User: A binder to the toxin RelE from Mycobacteriales faces a mixed surface, with greasy helical side chains, charged neighbours and the backbone of an exposed strand. How can a nanobody satisfy such different chemistries?

Target sequence: MTTKDRPYHVDVAGSARRDLRRPSGKIAMAIIEFITGPLAENPQRLSKVLRGELAAYRSARRGDYRVLFRIDDDKHAIVIVAIDHRAQIYRPR

Starting nanobody: EVQLQASGGGFVQPGGSLRLSCAASGSTRNVLFIGWFRQAPGKEREFVSAISNDESGRSYYADSVKGRFTISRDNSKNTVYLQMNSLRAEDTATYYCAPLLFASGRSQYQYWGQGTQVTVSS

This is the structural model for those sequences.
């Protein structure tokens, strides 16, 4: 009997906690609903493994934002390390 | 382990008001946000409002309730409130409060508890 189909626990690193305070309230709530619902239910399906030196991490995209995280299989958890809004990438030169 | 219990629902006429309470048992230190959700029969659970569990107490609202609903927190009573004004038939639902996001170590699908029914009807 396995529990592999239960949602992953979600840990939020300090950097990601700070990232959550920047977007508008609507966007912040959408991100939270995504990471605690669909992403936690199937993190592999909703993300892509990053390449190179970031290969321990995965990136999930929802609309205009990306969530950077890693999977900790021993704890059955995803660890959210960064949240980035796509529009931010084009503002600073 | 924190548990949140919603109460304060009832029957009200359109245009009326209700205040819901979300009482916490246990510590909320690992909780980053506390939220209100609602679910009408046959529909998906819908976000209503949230409040951050830090000194800022930043409030968040779904567009459908903004300007009509106000979320607040009383730390001395370990309770979050949802003041619902100018109620409409579309607000009819079972309302739940829950930890929206934990900082670490906890399942995010924690039991939501019993909801409280709000019925807006003439």
């Amino acid at each position: 009997m396995t529990t592999k189909d239960r949602p992953y626990h979600v840990d939020v690193a300090g950097s990601a906690r700070r990232d959550l305070r920047r977007p508008s309230g609507k966007i912040a709530m959408a991100i939270i609903e995504f990471i605690t619902g669909p992403l936690a239910e199937n993190p592999q399906r909703l993300s892509k493994v990053l390449r190179g030196e970031l290969a321990a991490y995965r990136s999930a995209r929802r609309g205009d934002y990306r969530v950077l995280f890693r999977i900790d299989d021993d704890k059955h958890a995803i660890v959210i390390v960064a949240i980035d809004h796509r529009a931010q990438i084009y503002r600073p030169r | 382990e924190v548990q949140l219990q919603a109460s304060g629902g009832g029957f009200v006429q359109p245009g009326g008001s209700l205040r819901l309470s979300c009482a916490a048992s246990g510590s909320t230190r690992n909780v980053l946000f506390i939220g209100w959700f609602r679910q009408a029969p046959g529909k998906e659970r819908e976000f209503v409002s949230a409040i951050s569990n830090d000194e800022s107490g930043r409030s968040y609202y779904a567009d459908s309730v903004k300007g009509r609903f106000t979320i607040s927190r009383d730390n001395s009573k370990n309770t979050v409130y949802l003041q619902m004004n100018s109620l409409r038939a579309e607000d009819t639902a079972t309302y739940y409060c829950a930890p929206l996001l934990f900082a670490s170590g906890r399942s995010q699908y924690q039991y939501w508890g019993q909801g409280t029914q709000v019925t807006v009807s003439s």

Reply: Initially, the binder's CDR3 hydrogen-bonds along target strand H9 to V12, hydrophobic side chains cover target M29 and I32, and CDR2 meets target R21. Numbering is sequential along each chain, not an antibody scheme. All structures and binding outcomes here are computational estimates, not measurements. Each trial mutates the best binder so far, called the reference.

User: What does R58F do in CDR2?

Reply: Binder R58 hydrogen-bonds to the backbone of target R21. Predicted binding is improved, making this the reference. F58 rests against R21, probably exploiting the hydrocarbon stretch of that arginine. Elsewhere, binder G105 gains a backbone hydrogen bond with target V10, while binder A50 and S107 lose contacts with target M29 and H9.

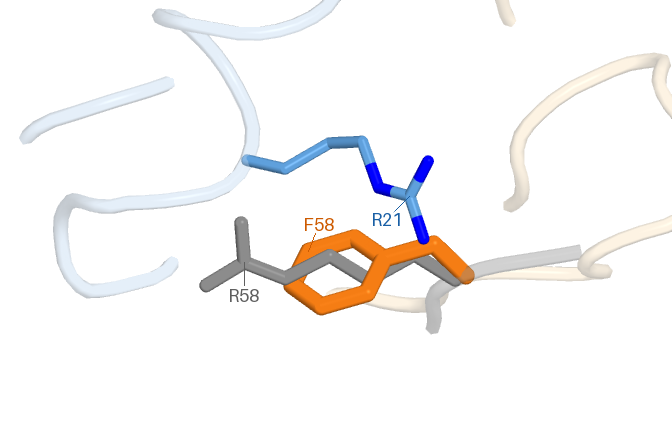
R58F beside target R21, with the old binder overlaid on the new pose, the old side chain gray, the new orange and target residues blue. Only one of the repeated predictions is pictured each time, with dashes for its possible hydrogen bonds; the description keeps to bonds found in a majority of the models.

User: What about E55D, F102Y and A103S?

Reply: Binder E55 has no stable partner, F102 grazes target V10 and V12, and A103 pairs backbones with V12. Predicted binding is greatly reduced. No reliable binding arrangement emerges, so there are no new contacts to interpret. Added hydroxyls near the strand may be unfavorable.

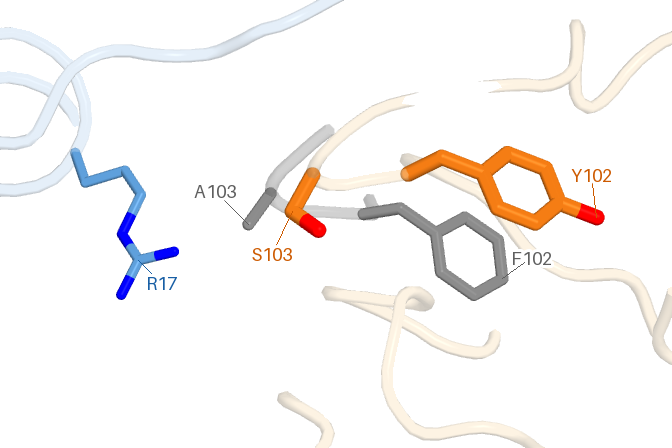
A103S and F102Y with target R17.

User: And L32I, G105H and R106N?

Reply: Binder L32, in CDR1, contacts target V12 and R17. In CDR3, G105 hydrogen-bonds to target V10 and D11, and R106 brushes target H9 and V10. This trial sharply reduces predicted binding and leaves the placement uncertain. Losing glycine's flexibility could disturb strand pairing, but no mutation is isolated.

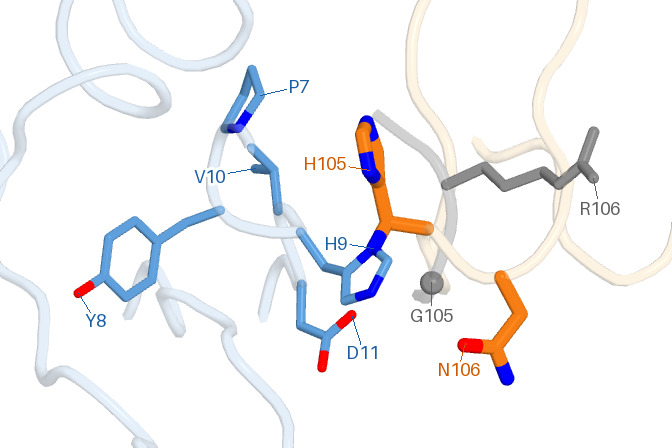
G105H and R106N with target P7 through D11.

User: How does A103M fare?

Reply: Binder A103 holds target V12 through its backbone. Predicted binding is reduced. M103 keeps that bond and adds packing against target R17, so the contacts do not explain the loss.

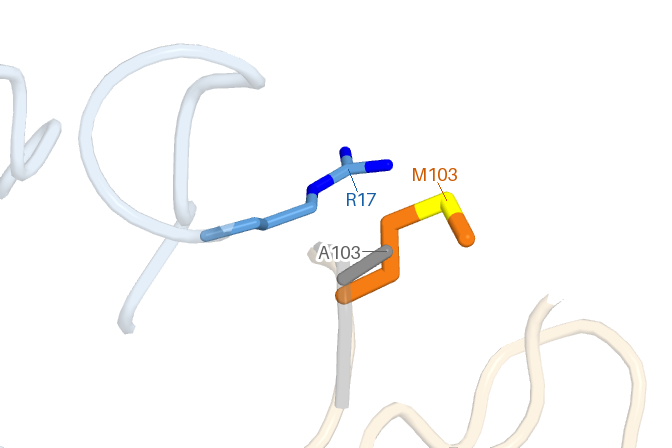
A103M with target R17.

User: What happens with L32I, E55P and A103G?

Reply: Binder L32 meets target V12 and R17, E55 has no lasting contact, and A103 bonds to V12. Predicted binding is strongly reduced, without a dependable pose. Proline restricts a backbone, glycine loosens it and isoleucine branches close to it, so any of them might reshape a loop.

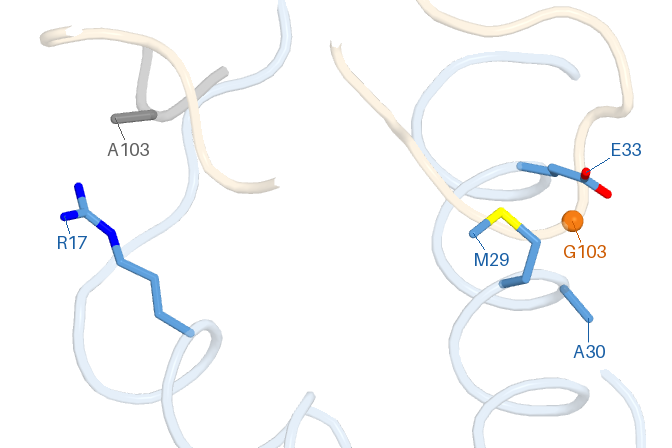
A103G overlaid on the earlier pose, with target R17, M29, A30 and E33.

User: What does F58Y change?

Reply: Binder F58 lies against target R21. With tyrosine, predicted binding is greatly reduced and the complex is poorly defined. The only addition is a hydroxyl, which might lose water without finding a hydrogen-bond partner, though no contacts confirm this.

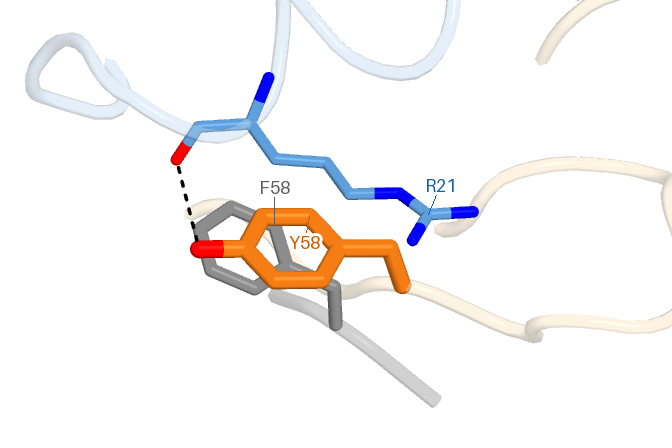
F58Y with target R21.

User: And N30S, F58H and F102Y together?

Reply: Binder N30, in CDR1, lacks a consistent contact, F58 covers target R21, and F102 skims target V10 and V12. Predicted binding is much reduced, with no clear docking. Histidine's polarity may suit R21 less well than phenylalanine's hydrocarbon ring, but the other mutations could contribute.

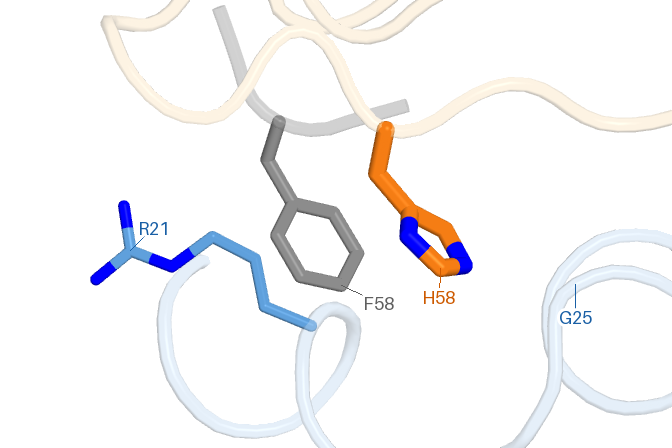
F58H with target R21 and G25.

User: What about A103S alone?

Reply: Binder A103 shares a backbone hydrogen bond with target V12. Serine greatly reduces predicted binding, and no trustworthy pose remains. Taken with the methionine result, this suggests that the loop prefers alanine in its present arrangement.

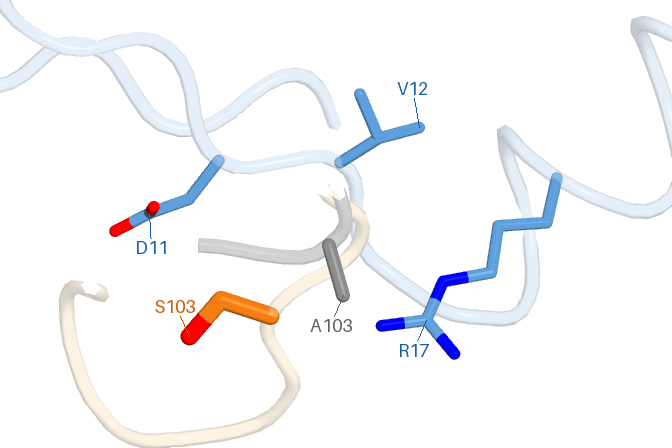
A103S with target D11, V12 and R17.

User: How do F58P, S104D and S107Y fare?

Reply: Binder F58 contacts target R21, S104 lightly touches target V10 and D11, and S107 hydrogen-bonds to the backbone of target Y8. Predicted binding is heavily reduced, and new contacts cannot be assigned. Possible causes include losing the ring at 58, placing an acid near D11 and crowding the strand.

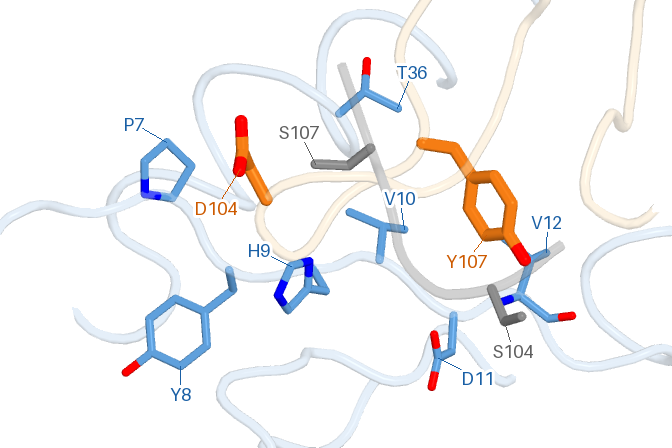
S107Y and S104D overlaid on the earlier pose, with target P7 through V12 and T36.

User: What happens with F33V, L101G and A103S?

Reply: In the reference, CDR1's F33 grazes target L20 and I32, while CDR3's L101 contacts target V12 and I32, and A103 bonds to V12. Predicted binding is greatly improved, and all three mutations join R58F in the reference.

The binder shifts. V33 meets target M29, G101 only brushes target I32 and T36, and S103 pairs backbones with target V10, while binder G105 loses its strand bonds. Binder L32 trades target R17 for I32, and framework F47 gains target G25 and K26. Removing bulk plausibly permits a different seating that accommodates serine, although its harm as a lone mutation shows how much context matters.

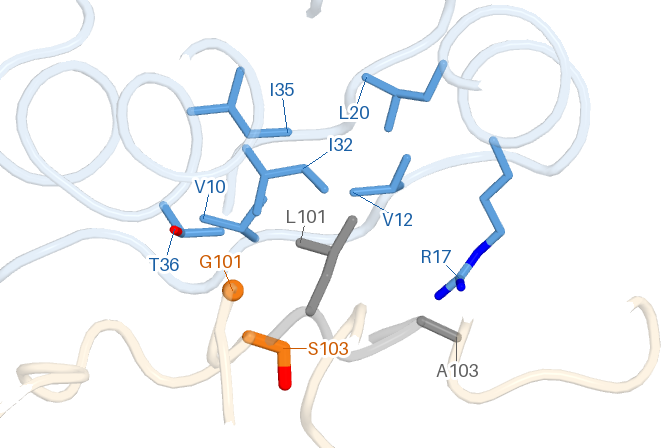
L101G and A103S with target V10, V12, R17, L20, I32, I35 and T36.

User: What about F58I, S104G and G105Y?

Reply: Binder F58 rests on target R21, S104 skims target H9, and G105 grazes target P7 and T36. Predicted binding is sharply reduced. In a shifted pose, I58 retains R21, G104 pairs backbones with T36, and Y105 meets target E33. However, binder F47, Y60 and L100 lose contacts with target K26, L20 and E33, respectively, which may outweigh the gains.

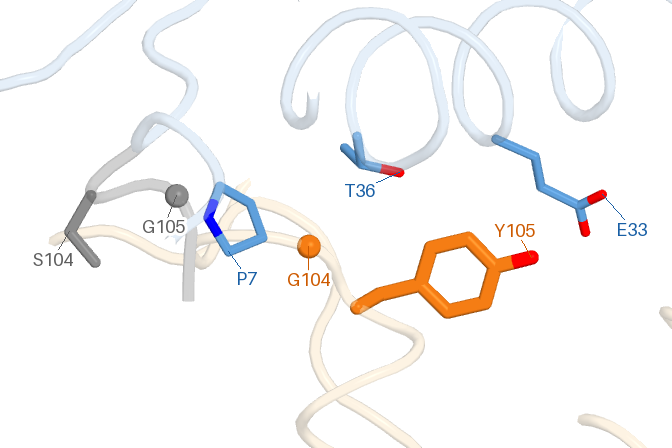
G105Y and S104G with target P7, E33 and T36, the old binder overlaid on the new pose.

User: What does S52W do in CDR2?

Reply: Binder S52 has no regular partner. Predicted binding is essentially unchanged, so the reference stays. W52 covers target V12, R17 and I32, and binder S56 and F58 also gain R17. Meanwhile, binder L32 gives up V12 and I32 for target V10, and F47 loses target K26. Tryptophan may largely be replacing existing packing.

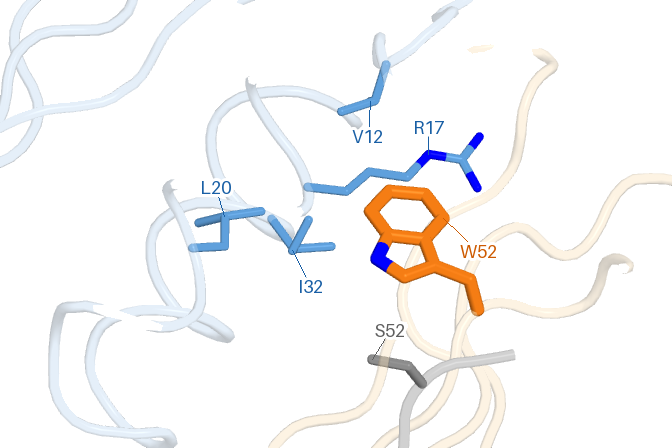
S52W with target V12, R17, L20 and I32.

User: And V33F, S52L and F58H?

Reply: Binder V33 touches target M29, S52 is unengaged, and F58 meets target R21. The combination greatly reduces predicted binding, leaving no convincing pose. Restored bulk at 33 might obstruct the shifted seating, or histidine might weaken packing at 58.

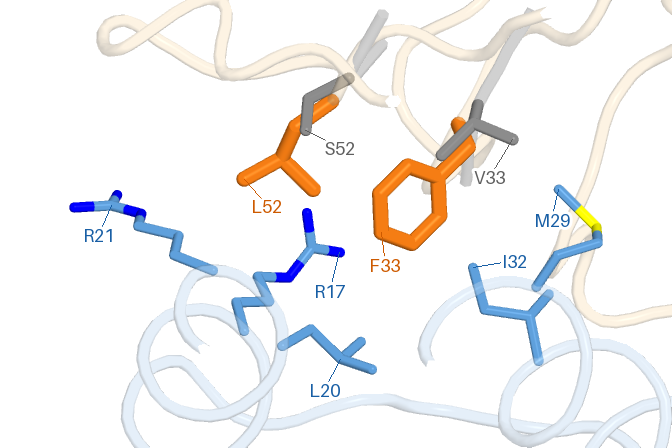
V33F and S52L with target R17, L20, R21, M29 and I32.

User: How do S56K, G101R and S103Q fare?

Reply: Binder S56 brushes target R21, G101 skims target I32 and T36, and S103 pairs with target V10. Predicted binding is strongly reduced, and the geometry is unresolved. Lysine could repel R21, while the longer CDR3 side chains may lack room.

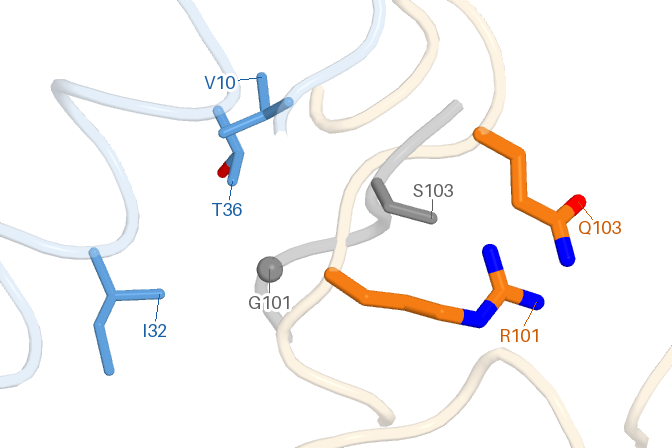
S103Q and G101R overlaid on the earlier pose, with target V10, I32 and T36.

User: What happens with S52W, L100I and Q110R?

Reply: Binder S52 and CDR3's Q110 lack stable contacts, while L100 touches target M29, I32 and E33. Predicted binding is improved, and the reference takes all three mutations. W52 again covers target V12, R17 and I32, with the same losses at binder L32 and F47. I100 keeps M29 and I32, and R110 forms a salt bridge with E33. Since S52W alone is neutral, the charge pair is a plausible source of the gain, but its effect cannot be separated from L100I or cooperation with tryptophan.

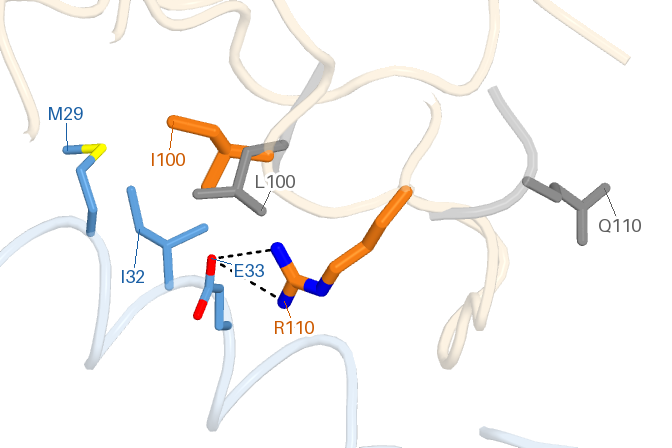
L100I and Q110R with target M29, I32 and E33.

User: What about V33F, F58R and R110Q?

Reply: Binder V33 now grazes target M29 and I32, F58 contacts target R17, R18 and R21, and R110 pairs with target E33. Predicted binding is greatly reduced, with no credible pose. These reversions add bulk, put a positive charge near arginines and remove a salt bridge, any of which might hurt.

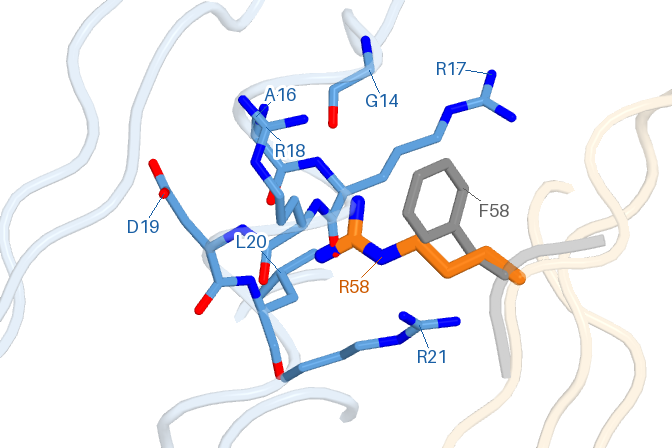
F58R overlaid on the earlier pose, with target G14 and A16 through R21.

User: Which design is best overall, and what does this target want?

Reply: The best carries F33V, S52W, R58F, L100I, L101G, A103S and Q110R. Its predicted binding is greatly improved over the start, and its interface is modelled with confidence.

Final nanobody: EVQLQASGGGFVQPGGSLRLSCAASGSTRNVLVIGWFRQAPGKEREFVSAIWNDESGFSYYADSVKGRFTISRDNSKNTVYLQMNSLRAEDTATYYCAPIGFSSGRSQYRYWGQGTQVTVSS

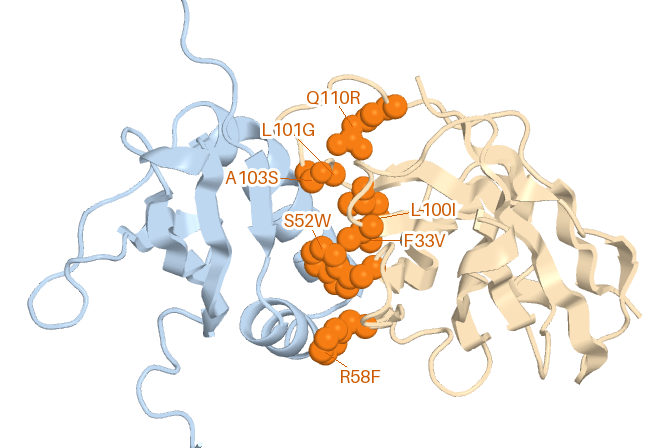
The final complex, with the target pale blue, the binder pale orange and side chains that differ from the start as orange spheres.

The predictions favor aromatic packing along the target's arginine-rich helix. Binder F58 covers target R17, R18 and R21, supported by binder Y60 and W52, while binder D54 and S56 give R17 polar partners. Hydrophobic binder residues F47, A50 and I100 surround target M29. The backbone of binder S103 holds target H9 and V10, and positively charged binder R110 complements target E33.

They also favor small side chains at binder positions 33 and 101 in combination with S103. They disfavor arginine or tyrosine at 58, and serine or methionine at 103 while F33 and L101 remain. Restoring bulk at 33 or 101 looks unfavorable too, though that evidence comes only from combined mutations.